Client: My starting design is a 63-residue minibinder: NEEEFYFDDEFLEIIKEAFKDNPDQRKRYVRVFKKAKEIGNPELFEAFVKQIKKEIKRLKREQ

Its target is thioredoxin H2-like isoform X1 from Erigeron canadensis: MGGWFSRPDDDEDDDQDYKRFHSVSGWQLHFNEFKESDQLMVVFFSARWSDSCFLIQSHFAALASKYPDVDFVKIDVDELKDVKREFNVQAMPTFVFIKRGEEKARIVGVKDDLEKEIKNHI

Modelled complex:
């Protein structure tokens, strides 16, 4: 009697509404595809050592669930150093707001206006 | 915001007990929880608390 199969927990990342990339090429492909869309992209530059990133990550995830028409992306700055450099990111967290491949706004730190900035661009 | 003040000390002790077997993680959650209180942003704090509760549930399932 085979019975009940539980889904494997080792497929992990399915419970997050934001995207992550582990290679520059994967990120570049996604970024270039998104240039043709009117959809807002919010890029969260994060570092594992930063307590401020650790703190705000849950708020970022909650916003990703609240705004399913917005493309939320998390970039680990130590894993993807070239992306950090390309965006001239100097402090973590940094949130970059992009439409059609163009930066529209930037927030540095754990300020409480992240959702307000999202609303300004949708 | 007196209602948020009412829960802080109790929740901090819940964090300490839940992560007692993970000292580095416990230290970080305690430190960041205190930082979240200091910042005073209700939505940020609430999202962080929800994440803590989710992690506590995950730890219980793994026992």

How does the binder sit?

Consultant: Its helices 2 and 3 surround the target's Phe54 and Leu55 with mostly hydrophobic side chains, while the binder's Arg28 and Arg31 pair with target Asp51. All structures here are predicted, and each verdict on binding comes from scoring those models, not from measurement.

Client: What does R28Y do in helix 2?

Consultant: It is predicted to weaken binding greatly. Arg28 forms a salt bridge with target Asp51, hydrogen-bonds to the backbone of Arg48 and Ser50, and rests against Phe54. Tyrosine probably cannot reproduce that charged network, though the mutant has no reliable pose to inspect.

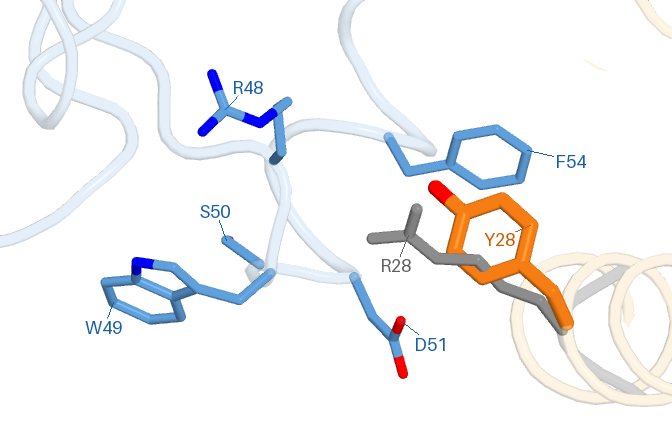
R28Y laid onto the earlier pose, with the old side chain gray, the new one orange and target residues, including Asp51 and Phe54, blue. In every panel, a dashed line is a polar contact in that particular model; the discussion ignores those that don't recur across predictions.

Client: And A36M in helix 2 with F48L in helix 3?

Consultant: That mutant scores far below the working design. Met36 keeps alanine's contact with target Leu55, but where Phe48 lies against Phe54 and Leu55, Leu48 only grazes Leu55 and Ser58. The binder shifts, bringing its Ile39 against Leu55. Lost aromatic packing or methionine's bulk could be responsible.

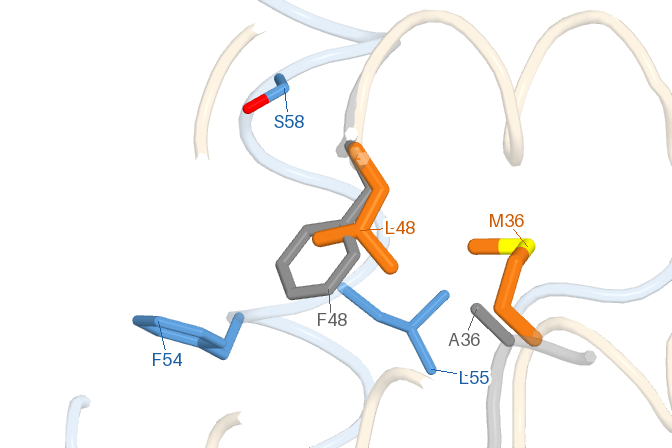
A36M and F48L beside target Phe54, Leu55 and Ser58.

Client: What about R31I in helix 2?

Consultant: The predicted effect is negative. Arginine's salt bridge to target Asp51 gives way to a marginal contact, and the pose moves. A hydrocarbon side chain offers the acid no opposite charge, which likely explains the loss.

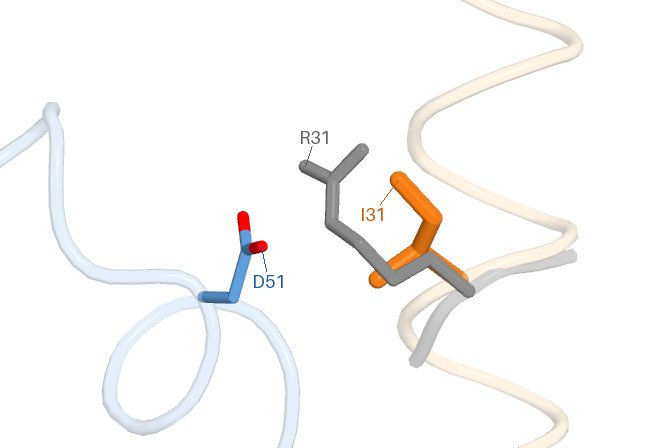
R31I beside target Asp51.

Client: How does L44R fare in helix 3?

Consultant: It is far inferior by the score. Leu44 nestles against target Leu55, Ile56 and His59. In a shifted pose, arginine keeps the latter two and hydrogen-bonds to the backbone of Val110 and Asp112, but leaves Leu55. The new bonds apparently cannot repay the lost hydrophobic fit.

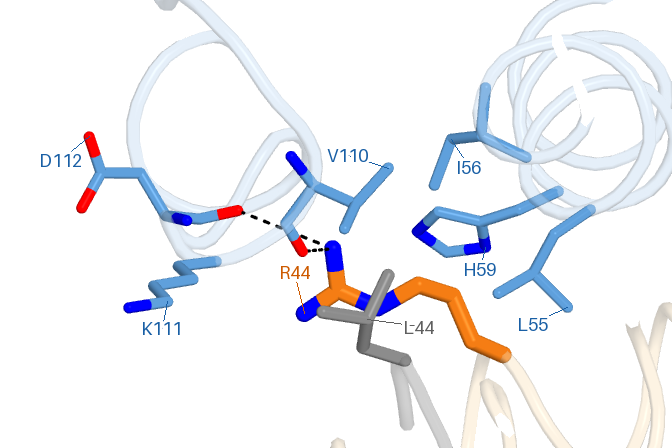
L44R among target Leu55, Ile56, His59, Val110 and Asp112.

Client: Back in helix 2, what about R31H?

Consultant: It scores far below the working design. Histidine, shorter and mostly neutral, hardly reaches target Asp51, and binder Ala36 loses contact with target Leu55. As with isoleucine, the missing salt bridge is a plausible cause.

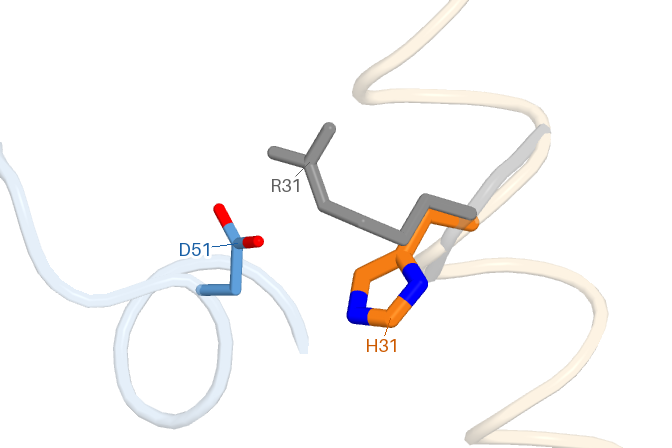
R31H beside target Asp51.

Client: Suppose Y29M in helix 2 comes with K54N in helix 3?

Consultant: Together they are predicted to weaken binding sharply. Methionine meets target Phe54 as tyrosine does, although the pose changes, and binder position 54 has no stable contact either way. Losing an aromatic partner for Phe54 may matter, but neither mutation is tested alone.

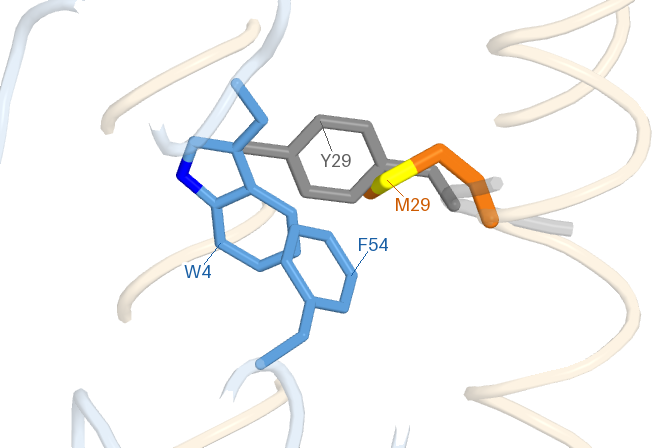
Y29M with target Trp4 and Phe54.

Client: What happens with R28K?

Consultant: The predicted effect is strongly negative. Lysine still leans on target Phe54 but loses the Asp51 salt bridge and the backbone hydrogen bonds. The binder shifts, its Arg31 and Lys35 adding packing against target Asp51 and Ser52 respectively. Charge alone seems insufficient here, perhaps because arginine's broad guanidinium group can bridge several acceptors.

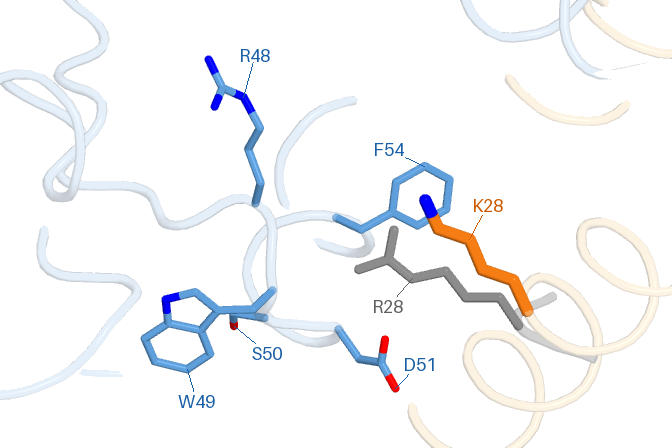
R28K with target Arg48, Ser50, Asp51 and Phe54.

Client: And A47I in helix 3?

Consultant: This mutant is inferior by the score. Both side chains sit against target Ser58 and His59, but with isoleucine the pose moves. Its branched bulk may fit poorly where the helices approach closely.

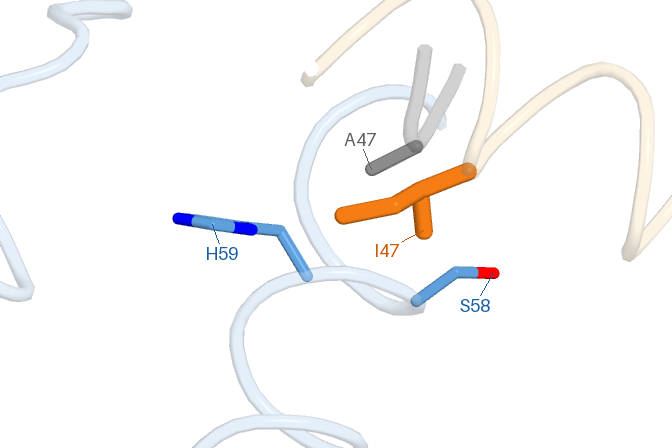
A47I beside target Ser58 and His59.

Client: What does Q51H do, a turn further along?

Consultant: It is predicted to strengthen binding, and joins the working design. Glutamine rests on target Ser58, whereas histidine only brushes Glu12, Phe54 and Ser58. Those faint contacts do not explain the gain.

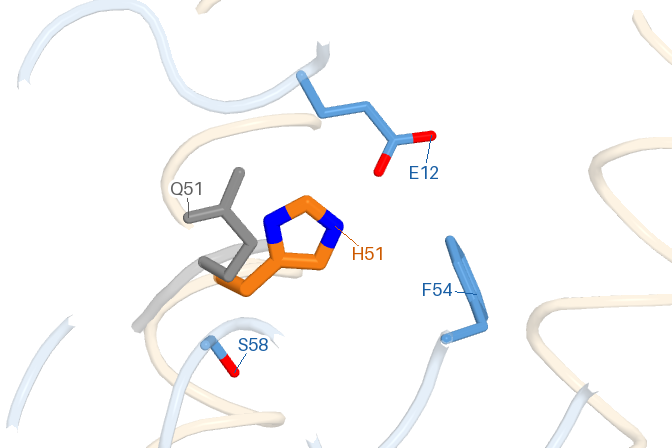
Q51H with target Glu12, Phe54 and Ser58.

Client: How about Y29F with V32L, both in helix 2?

Consultant: The pair scores far below the new working design. Position 29 still meets target Phe54, and position 32 still meets Asp51, Phe54 and Leu55. But the binder shifts, and its Arg28 loses the backbone hydrogen bonds and the Phe54 contact. Binder Lys35 gains target Leu55, while His51 settles against Phe54 and hydrogen-bonds to its backbone. Disturbing Arg28 probably outweighs those gains, and either mutation could cause it.

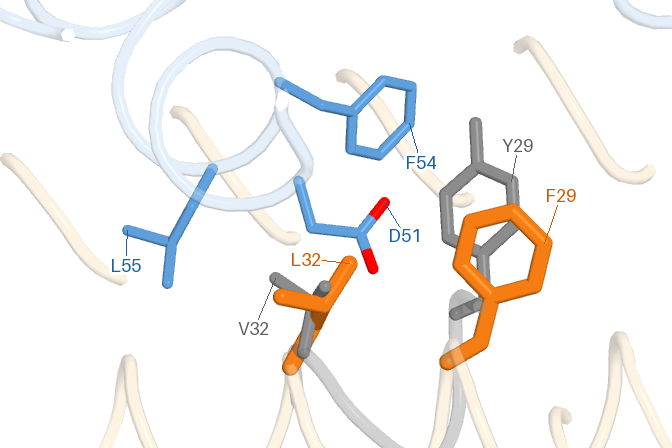
Y29F and V32L with target Asp51, Phe54 and Leu55.

Client: And A36G with L44I?

Consultant: That mutant is superior by the score, so both mutations are carried forward. Gly36 gives up most of alanine's contact with target Leu55, while Ile44 keeps Leu55, Ile56 and His59 and adds Val110. Binder Lys35 gains packing against target Ser52, and binder Ala47 loses a backbone hydrogen bond to Ser58. Broader hydrophobic contact may help, but the credit cannot be divided.

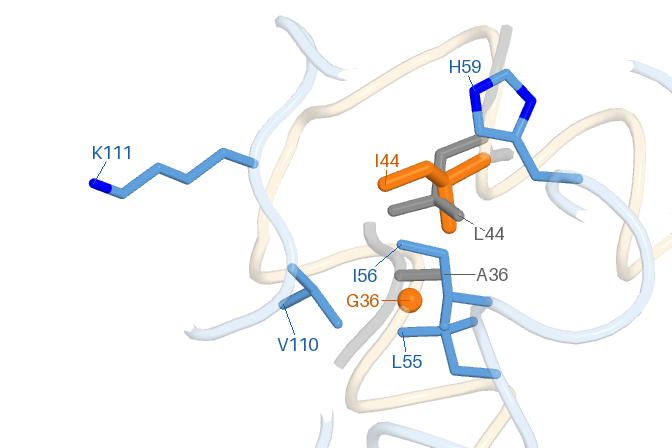
A36G and L44I among target Leu55, Ile56, His59 and Val110.

Client: What about R31H with V32R?

Consultant: Binding is predicted to weaken greatly, and no trustworthy pose emerges. The mutations remove an arginine paired with target Asp51 and put a long, charged residue where valine fits against Asp51, Phe54 and Leu55. R31H already scores poorly alone, so the share of V32R is unclear.

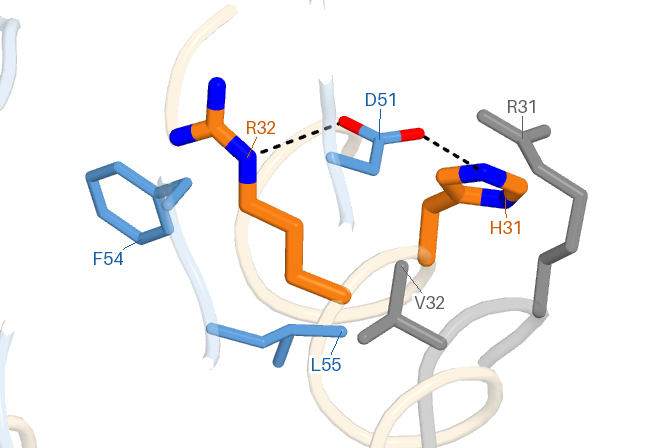
R31H and V32R with target Asp51, Phe54 and Leu55.

Client: How does E43P do in helix 3?

Consultant: It scores about level and is not kept. Glutamate sits near the like-charged target Glu115, while proline just skims His59. Binder Lys35 also loses its packing against target Ser52. Any relief from repulsion seems small or offset.

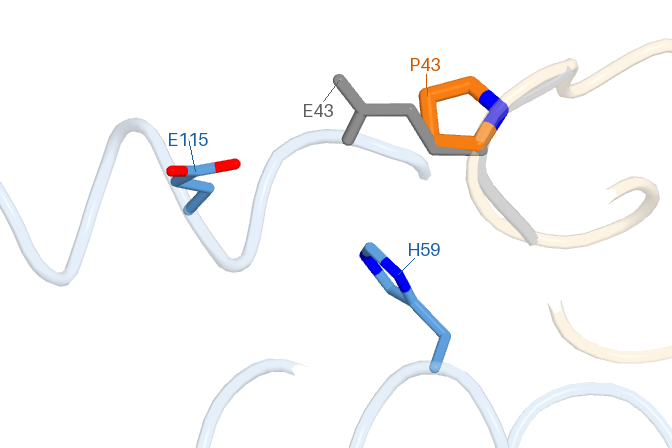
E43P with target His59 and Glu115.

Client: And N41E, in the loop before that helix?

Consultant: The predicted effect is neutral, so Asn41 stays. Asparagine lightly contacts target Lys111 and Asp112, whereas glutamate presses against Asp112, bringing like charges together. Binder Ile44 gains contact with both target residues, and Lys35 loses its Ser52 packing. These changes may cancel.

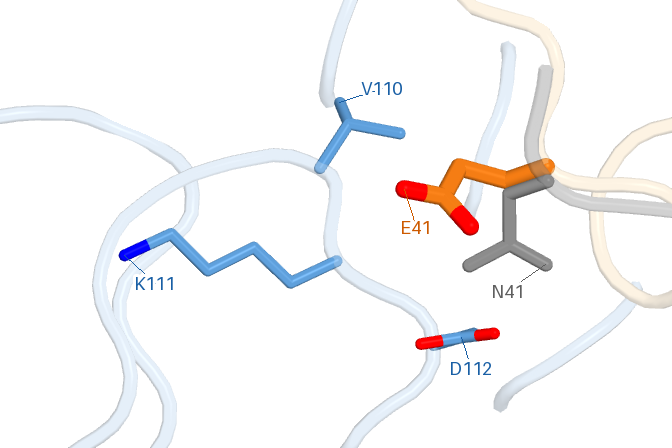
N41E beside target Val110, Lys111 and Asp112.

Client: What does K35L do in helix 2?

Consultant: It is roughly equal by the score and is not adopted. Lysine's hydrogen bond and packing with target Ser52 are exchanged for leucine's contacts with Asp51 and Leu55, apparently an even trade.

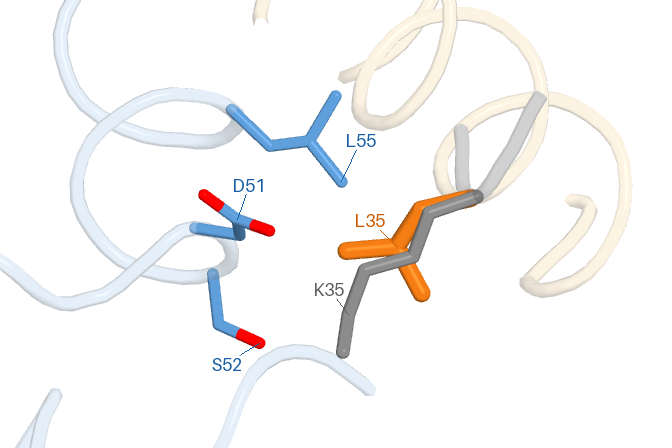
K35L with target Asp51, Ser52 and Leu55.

Client: And E43P together with E55Q, also in helix 3?

Consultant: Predicted binding is essentially unchanged, and the working design stands. Proline again removes the charge near target Glu115 and grazes His59, while binder Lys35 loses its Ser52 packing. Gln55 reaches target Asp10 where glutamate has no lasting partner, without evident benefit.

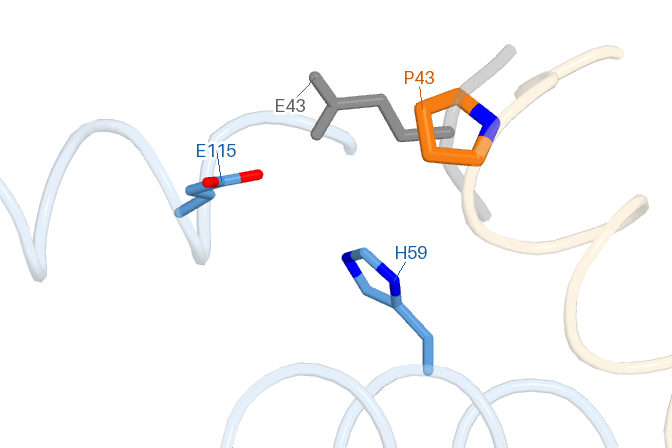
E43P beside target His59 and Glu115.

Client: Which design comes out best overall?

Consultant: The one carrying A36G, L44I and Q51H, which scores far above the start and has a confidently predicted interface: NEEEFYFDDEFLEIIKEAFKDNPDQRKRYVRVFKKGKEIGNPEIFEAFVKHIKKEIKRLKREQ

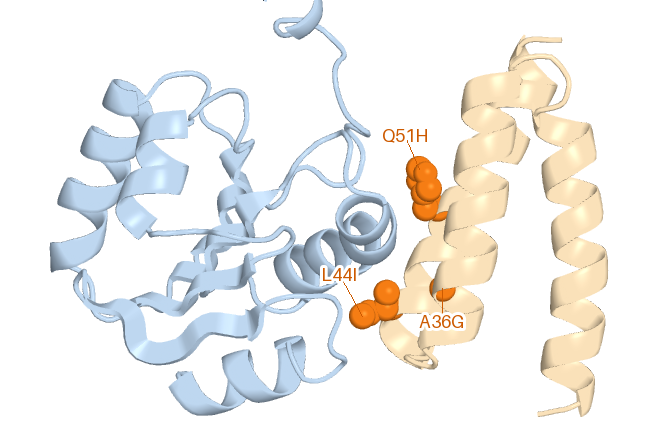
The final complex, with the target pale blue, the binder pale orange and side chains that differ from the start as orange spheres.

Client: So what does this target want from a binder?

Consultant: The predictions favor arginines at binder positions 28 and 31, both pairing with target Asp51 and the first also gripping the neighboring loop's backbone. Around target Phe54 and Leu55, they favor a hydrophobic face of Tyr29, Val32, Phe48 and an aliphatic residue at 44, though changes to the first three come only in double mutants. They prefer Ile44 together with Gly36, a small alanine at 47 and histidine at 51. Binder positions 35, 41, 43 and 55 tolerate the substitutions tried. The models argue against replacing either arginine, even with lysine at 28, putting charge into the hydrophobic face, or adding bulk where the helices meet closely.